# Designing a nanobody against a STAS domain protein

The target is a STAS domain-containing protein from Aurantimonadaceae, or possibly one domain of it.

Target sequence: MPRKSTKASSVEGTVYSLPPVLDLKAATPLVEKLMSLKGQNIVLDASKVERLGTQCVQILIAAAATWKDDMASFAIAEPSDSFTSGLHVLGLTPQAILEKEVAQ

Starting nanobody: EVQLLESGGGEVQPGGSLRLSCAASGFTFSDYYMSWYRQAPGKQREWVSVIFYLGSAYYAESVKGRFTISRDNAKNTLYLQMSSLRAEDTAVYYCVRLKEGVNLRDPDDYAYWGQGTLVTVKP

Computed backbone of the complex, before any changes:
Amino acid sequence: MPRKSTKASSVEGTVYSLPPVLDLKAATPLVEKLMSLKGQNIVLDASKVERLGTQCVQILIAAAATWKDDMASFAIAEPSDSFTSGLHVLGLTPQAILEKEVAQ
Amino acid sequence: EVQLLESGGGEVQPGGSLRLSCAASGFTFSDYYMSWYRQAPGKQREWVSVIFYLGSAYYAESVKGRFTISRDNAKNTLYLQMSSLRAEDTAVYYCVRLKEGVNLRDPDDYAYWGQGTLVTVKP
């Protein structure tokens, strides 16, 4: 039985490219995709995001917390300007999502 | 036709360095994740590294700090700089084009593979 303390820096799992439009209508598909990947280390490629809405941000925050509880790595790679700006409207950074505390 | 042509493999002493190259053609190189995988004799293929569209790179724990992946999108070329080589790094190294949604440990449906280049680390 491997007793493994997994470090957050490893990306030996799935790479998922976030769609360009992460608005209200994208919320349910985003949850469904993330749940299908639960239990795996994940890197979300945010390079093509053109619009990021509040509900999808909250889904990403919840997913990061879920992955942390599962002791699996959760990373956001290459955030686009639109992704970063969408977070900034809410007072957040990509790093803040990765940390379980949503401190402002 | 998609082609991935690896080069730069060879024999090297422990602690040595090699640089692998992969010339890509037949597709828009900058639109794809690129990756290196390796397969040691008698073992399953394993993921080594991946590089994203704009150059963000991730590594298997076993090579982190010793290997550096890079890409030159203008030259359609993928690189792997290997240093501090060890006997366990002996393997055939494959240049791999990956699609989005890939599971790096089981890429089969998401991957196009080169022919491979052999790296041998001798005692």

The site is mostly strand, taking in target Gly13 to Ser17, Val43, Asp45 and Ala77, with Glu12, Lys48 and Glu78 in loops. Both chains are numbered sequentially, without an antibody numbering scheme. All structures and outcomes here are computed, and none has been tested experimentally.

## Variant 1

Problem: Binder Val102, in CDR3, rests against target Val15 and pairs with its backbone. What does V102P do?

Solution: It is predicted to be tolerated, with no gain, and is not kept. Proline still touches Val15 but lacks an amide hydrogen, and binder positions 101 and 102 both lose their backbone bonds. The contacts do not explain why this costs so little.

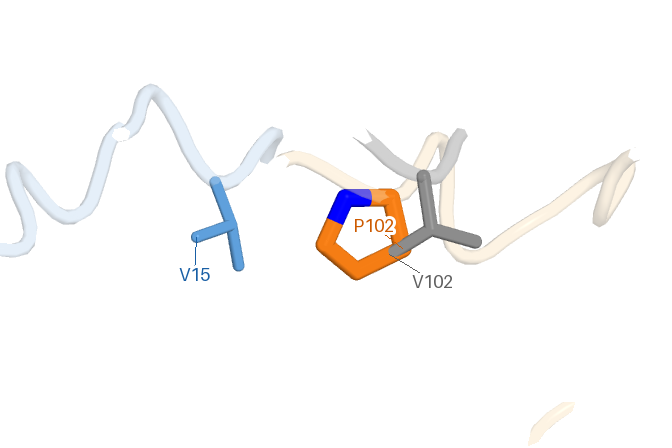
V102P beside target Val15, with the old binder laid onto the new pose, the old side chain gray, the new orange and the target blue. These views use one predicted model apiece and draw its polar contacts as dashes; only those that persist from model to model count as bonds in the text.

## Variant 2

Problem: Binder Tyr33 (CDR1) touches target Val15 and hydrogen bonds to Asp45, while binder Tyr53 (CDR2) meets target Asp45 and Lys48. How does Y33T/Y53W fare?

Solution: The pair is expected to hurt badly and is dropped. No reliable pose emerges. Threonine may be too short or tryptophan too bulky, but their effects cannot be separated.

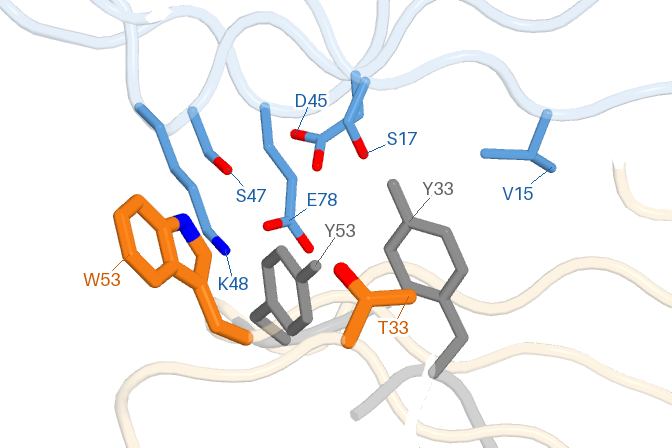
Y33T/Y53W with target Val15, Asp45, Lys48 and Glu78.

## Variant 3

Problem: In CDR2, binder Phe52 covers target Val15, Val43, Asp45, Ala77 and Glu78, and binder Tyr58 covers target Val11, Val43 and Ala77. What follows from F52Y/Y58W?

Solution: Computed binding goes down sharply, and neither change is kept. The nanobody cannot be placed with confidence. An added hydroxyl or larger ring may crowd this largely nonpolar patch.

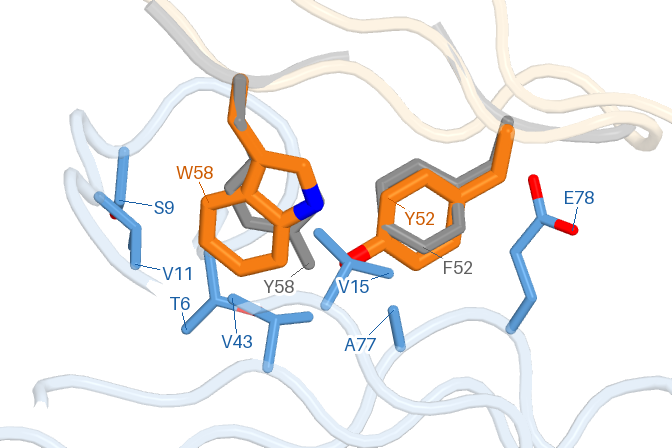
F52Y/Y58W with target Val11, Val15, Val43 and Ala77.

## Variant 4

Problem: Binder Tyr33 and Tyr53 both lean on target Asp45. What happens with Y33R/Y53L?

Solution: Computed binding is about unchanged, so the starting design stays. In a shifted pose, binder Arg33 forms a salt bridge with Asp45 and a hydrogen bond to target Ser17, while binder Leu53's backbone bonds to target Glu78. Lost CDR3 contacts may offset these gains.

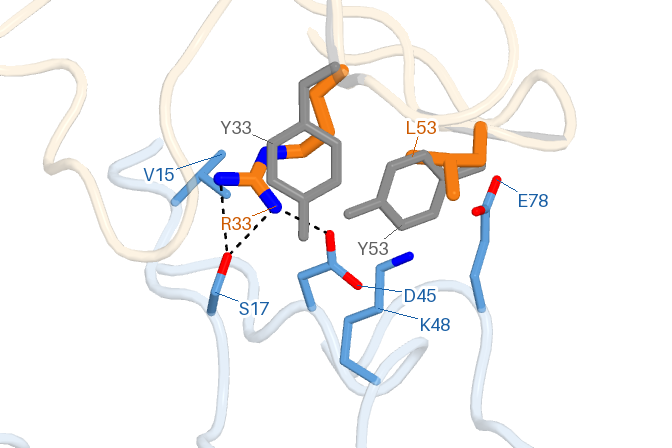
Y33R/Y53L with target Ser17, Asp45 and Glu78, the old binder laid onto the new pose.

## Variant 5

Problem: Binder Tyr58 lies on target Val11, Val43 and Ala77. What does removing its hydroxyl with Y58F do?

Solution: The change is computed to be favorable, giving the best design so far. Phe58 covers target Val43, Ala75 and Ala77, which probably suit a wholly nonpolar ring. Binder Glu100 also gains a salt bridge to target Lys48, and target Glu78 trades a bond from binder Ser56 for one from binder Tyr53's backbone.

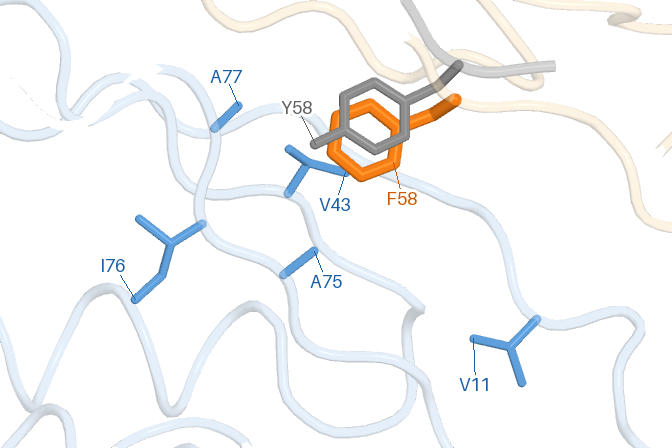
Y58F with target Val11, Val43, Ala75 and Ala77.

## Variant 6

Problem: The backbone of binder Gly55, in CDR2, bonds to target Glu78. Does G55K matter?

Solution: It is predicted to be neutral and is not kept. The pose shifts and the backbone bond survives. Lysine forms no salt bridge, so its charge apparently adds little.

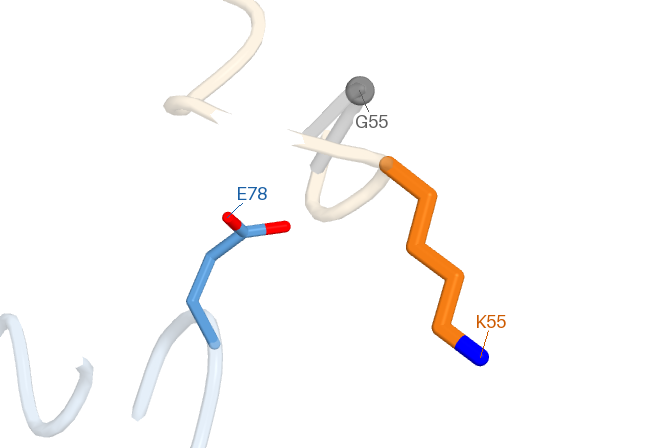
G55K beside target Glu78.

## Variant 7

Problem: Binder Tyr53 now bonds to target Glu78 through its backbone. What is the effect of Y53M?

Solution: Computed binding goes down, so tyrosine stays. Methionine only grazes Glu78, and the bond is gone. A flexible side chain may steady the loop less well, though leucine makes that bond in variant 4 without a ring.

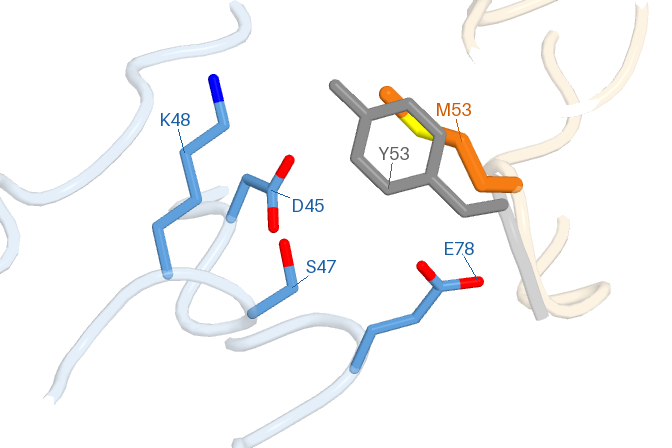
Y53M with target Asp45, Lys48 and Glu78.

## Variant 8

Problem: Binder Tyr53 bonds to target Glu78, while binder Asn103 (CDR3) brushes target Glu12 to Thr14 and Gln40. How does Y53R/N103S fare?

Solution: The pair is predicted to be damaging and is dropped. Arg53 bonds to target Ser47 instead, and Ser103 remains peripheral. CDR3 loses contacts with target Ser17 and Val15, which may contribute, but neither change can be blamed alone.

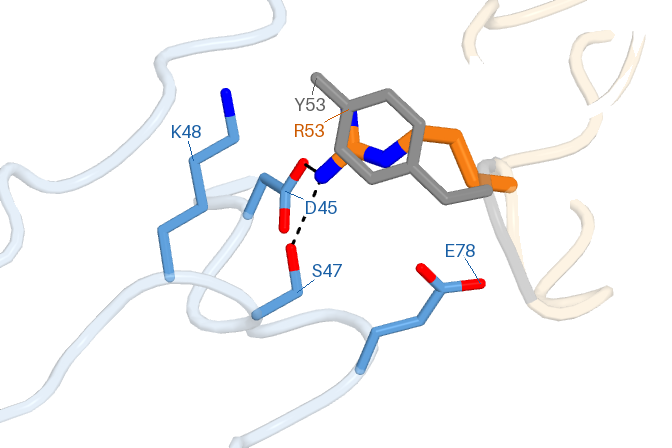
Y53R with target Asp45, Ser47, Lys48 and Glu78.

## Variant 9

Problem: Binder Tyr33 engages target Val15 and Asp45, and binder Phe58 covers target Val43, Ala75 and Ala77. What does Y33V/F58W do?

Solution: It is computed to be unfavorable and is set aside. Trp58 keeps the same partners, but Val33 makes no lasting contact. Binder Tyr53 picks up a bond to Asp45, while CDR3 loosens at target Ser17 and Val15. Shortening position 33 is a plausible cause, though not isolated.

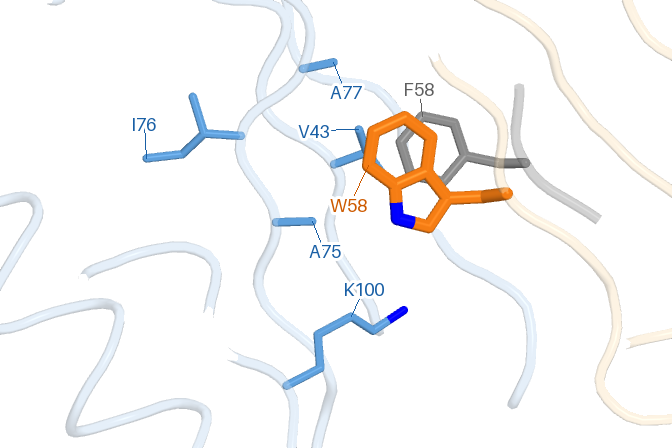
F58W with target Val43, Ala75 and Ala77.

## Variant 10

Problem: Binder Gly101, in CDR3, scarcely reaches target Val15. What follows from G101D?

Solution: This change is expected to help and is carried forward. Asp101 pairs with Val15 backbone to backbone, rests on target Tyr16 and bonds to target Ser17's backbone. It probably fastens CDR3 along the strand, although binder Glu100 loses its bond to Ser17.

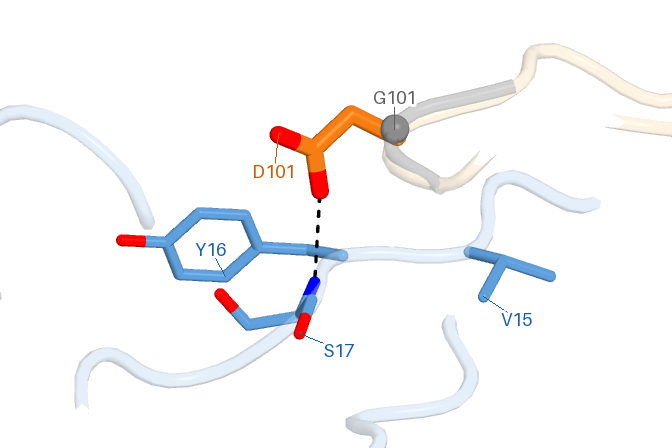
G101D with target Val15, Tyr16 and Ser17.

## Variant 11

Problem: Binder Asp101 holds target Val15 to Ser17, while binder Leu104 pairs with target Gly13's backbone and touches Val15. What happens with D101I/L104N?

Solution: The pair is predicted to be severely damaging and is dropped. No dependable pose is found. Isoleucine's side chain cannot hydrogen bond, and polar asparagine is a poor partner for valine, so either could be responsible.

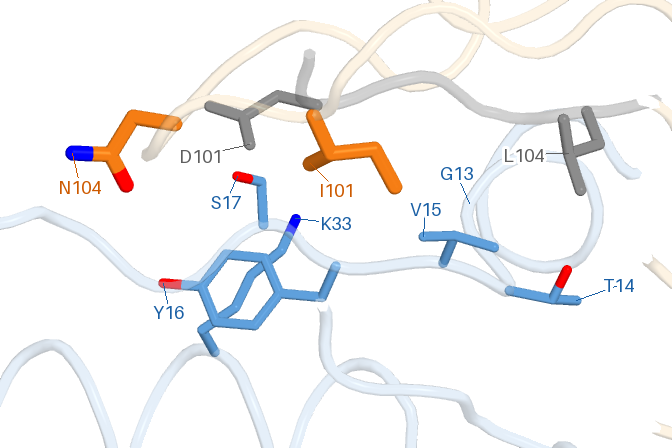
D101I/L104N with target Gly13 to Ser17.

## Variant 12

Problem: Binder Phe52 spans target Val15, Val43, Asp45, Ala77 and Glu78, while binder Asp106 (CDR3) has no stable target contact. What does F52L/D106Y do?

Solution: Computed binding goes up, and both changes join the best design so far. Leu52 touches only Asp45 and Glu78, and Tyr106 finds no steady partner. Binder Glu100 regains its bond to target Ser17, while binder Phe58 leaves target Ala75. These contacts neither clearly explain the gain nor credit either change.

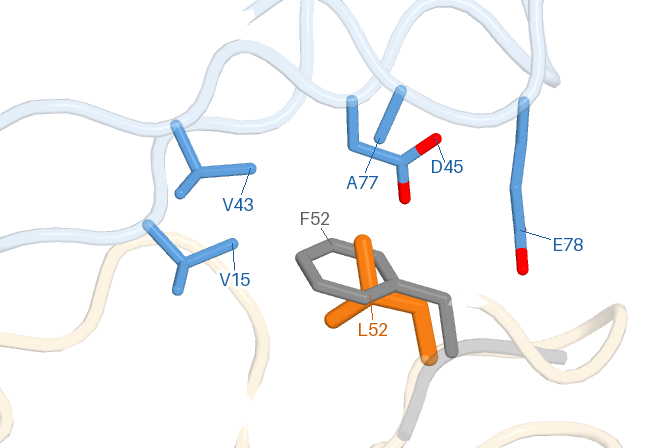
F52L with target Val15, Val43, Asp45, Ala77 and Glu78.

## Variant 13

Problem: Binder Asp101 bonds to the backbones of target Val15 and Ser17 and touches Tyr16. How does D101Y fare?

Solution: It is expected to hurt, so aspartate stays. In a shifted pose, tyrosine lies against target Thr14, Tyr16 and Leu37 but makes neither bond, and binder Glu100 loses its salt bridge. The added packing seems a poor exchange for these polar contacts.

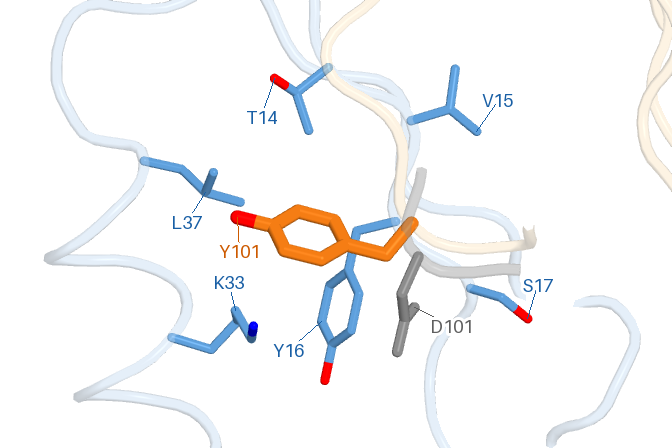
D101Y with target Thr14 to Ser17 and Leu37.

## Variant 14

Problem: Binder Glu100, in CDR3, hydrogen bonds to target Ser17 and forms a salt bridge with Lys48. Does E100S matter?

Solution: It is predicted to be tolerated, without improvement, and is not kept. Serine only skims target Val15 and Ser17. Binder Asp101 loses its Ser17 bond, among other losses, but gains a salt bridge with target Lys33, which may compensate.

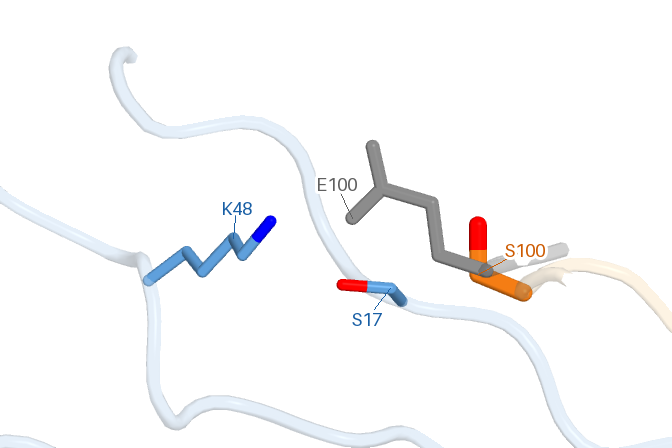
E100S with target Ser17 and Lys48.

## Variant 15

Problem: Binder Leu54, in CDR2, touches target Glu78 and bonds to it through the backbone. What does L54I do?

Solution: Computed binding holds about level, and leucine stays. Isoleucine preserves both interactions, which likely explains the tie, and binder Phe58 regains target Ala75.

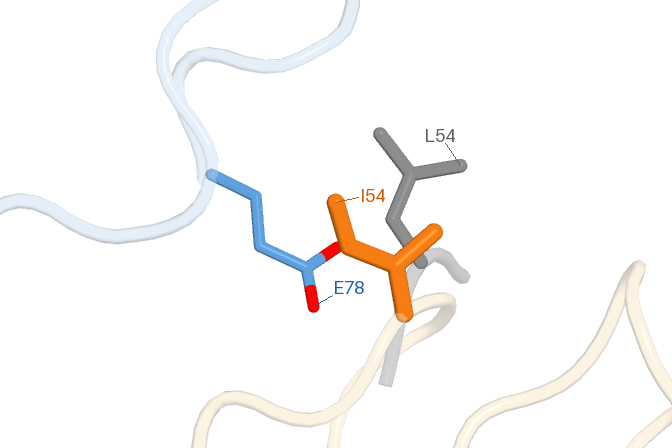
L54I beside target Glu78.

## Variant 16

Problem: Binder Asp101 contacts target Val15, Tyr16 and Ser17. With F52L/D106Y in place, what does D101G do?

Solution: The reversal is computed to be strongly unfavorable and is dropped. Glycine keeps the Val15 backbone pairing but loses Tyr16 and Ser17, and binder Tyr53 loses its bond to target Glu78. The aspartate side chain itself therefore appears to matter.

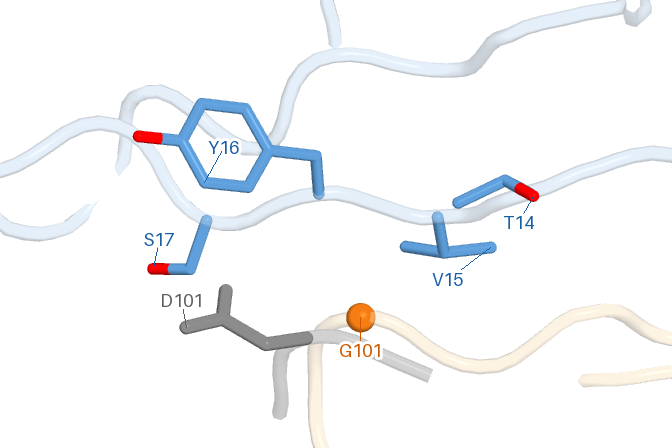
D101G with target Thr14 to Ser17.

## What this target wants

The best design overall carries F52L/Y58F/G101D/D106Y. Its predicted binding is far better than that of the starting design, with moderate confidence in the modelled interface.

Final nanobody: EVQLLESGGGEVQPGGSLRLSCAASGFTFSDYYMSWYRQAPGKQREWVSVILYLGSAFYAESVKGRFTISRDNAKNTLYLQMSSLRAEDTAVYYCVRLKEDVNLRYPDDYAYWGQGTLVTVKP

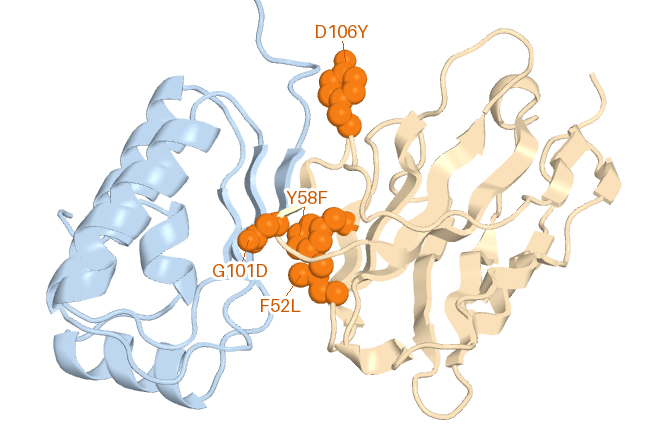
The final complex, with the target pale blue, the binder pale orange and the side chains that differ from the start as orange spheres.

The predictions favor a CDR3 that pairs with the target strand at Gly13 and Val15 through the backbones of binder positions 101, 102 and 104. Aspartate at 101 is the clearest side-chain preference, ahead of glycine and tyrosine. Leucine at 104 supplies nonpolar contact, though it is never changed alone.

In CDR2, they favor binder backbone 53 to 56 gathered around target Glu78, tyrosine over methionine at binder 53, and phenylalanine at binder 58 against target Val43 and Ala77. Binder Leu52 and Tyr106 are supported only as a pair. Binder position 33 seems to need a long polar side chain, tyrosine or arginine, that reaches target Asp45.

Binder positions 54, 55, 100 and 102 each tolerate the one change tried. The predictions discourage short residues at 33, tryptophan at 53 or 58, and D101I/L104N, although these warnings all rest on paired changes.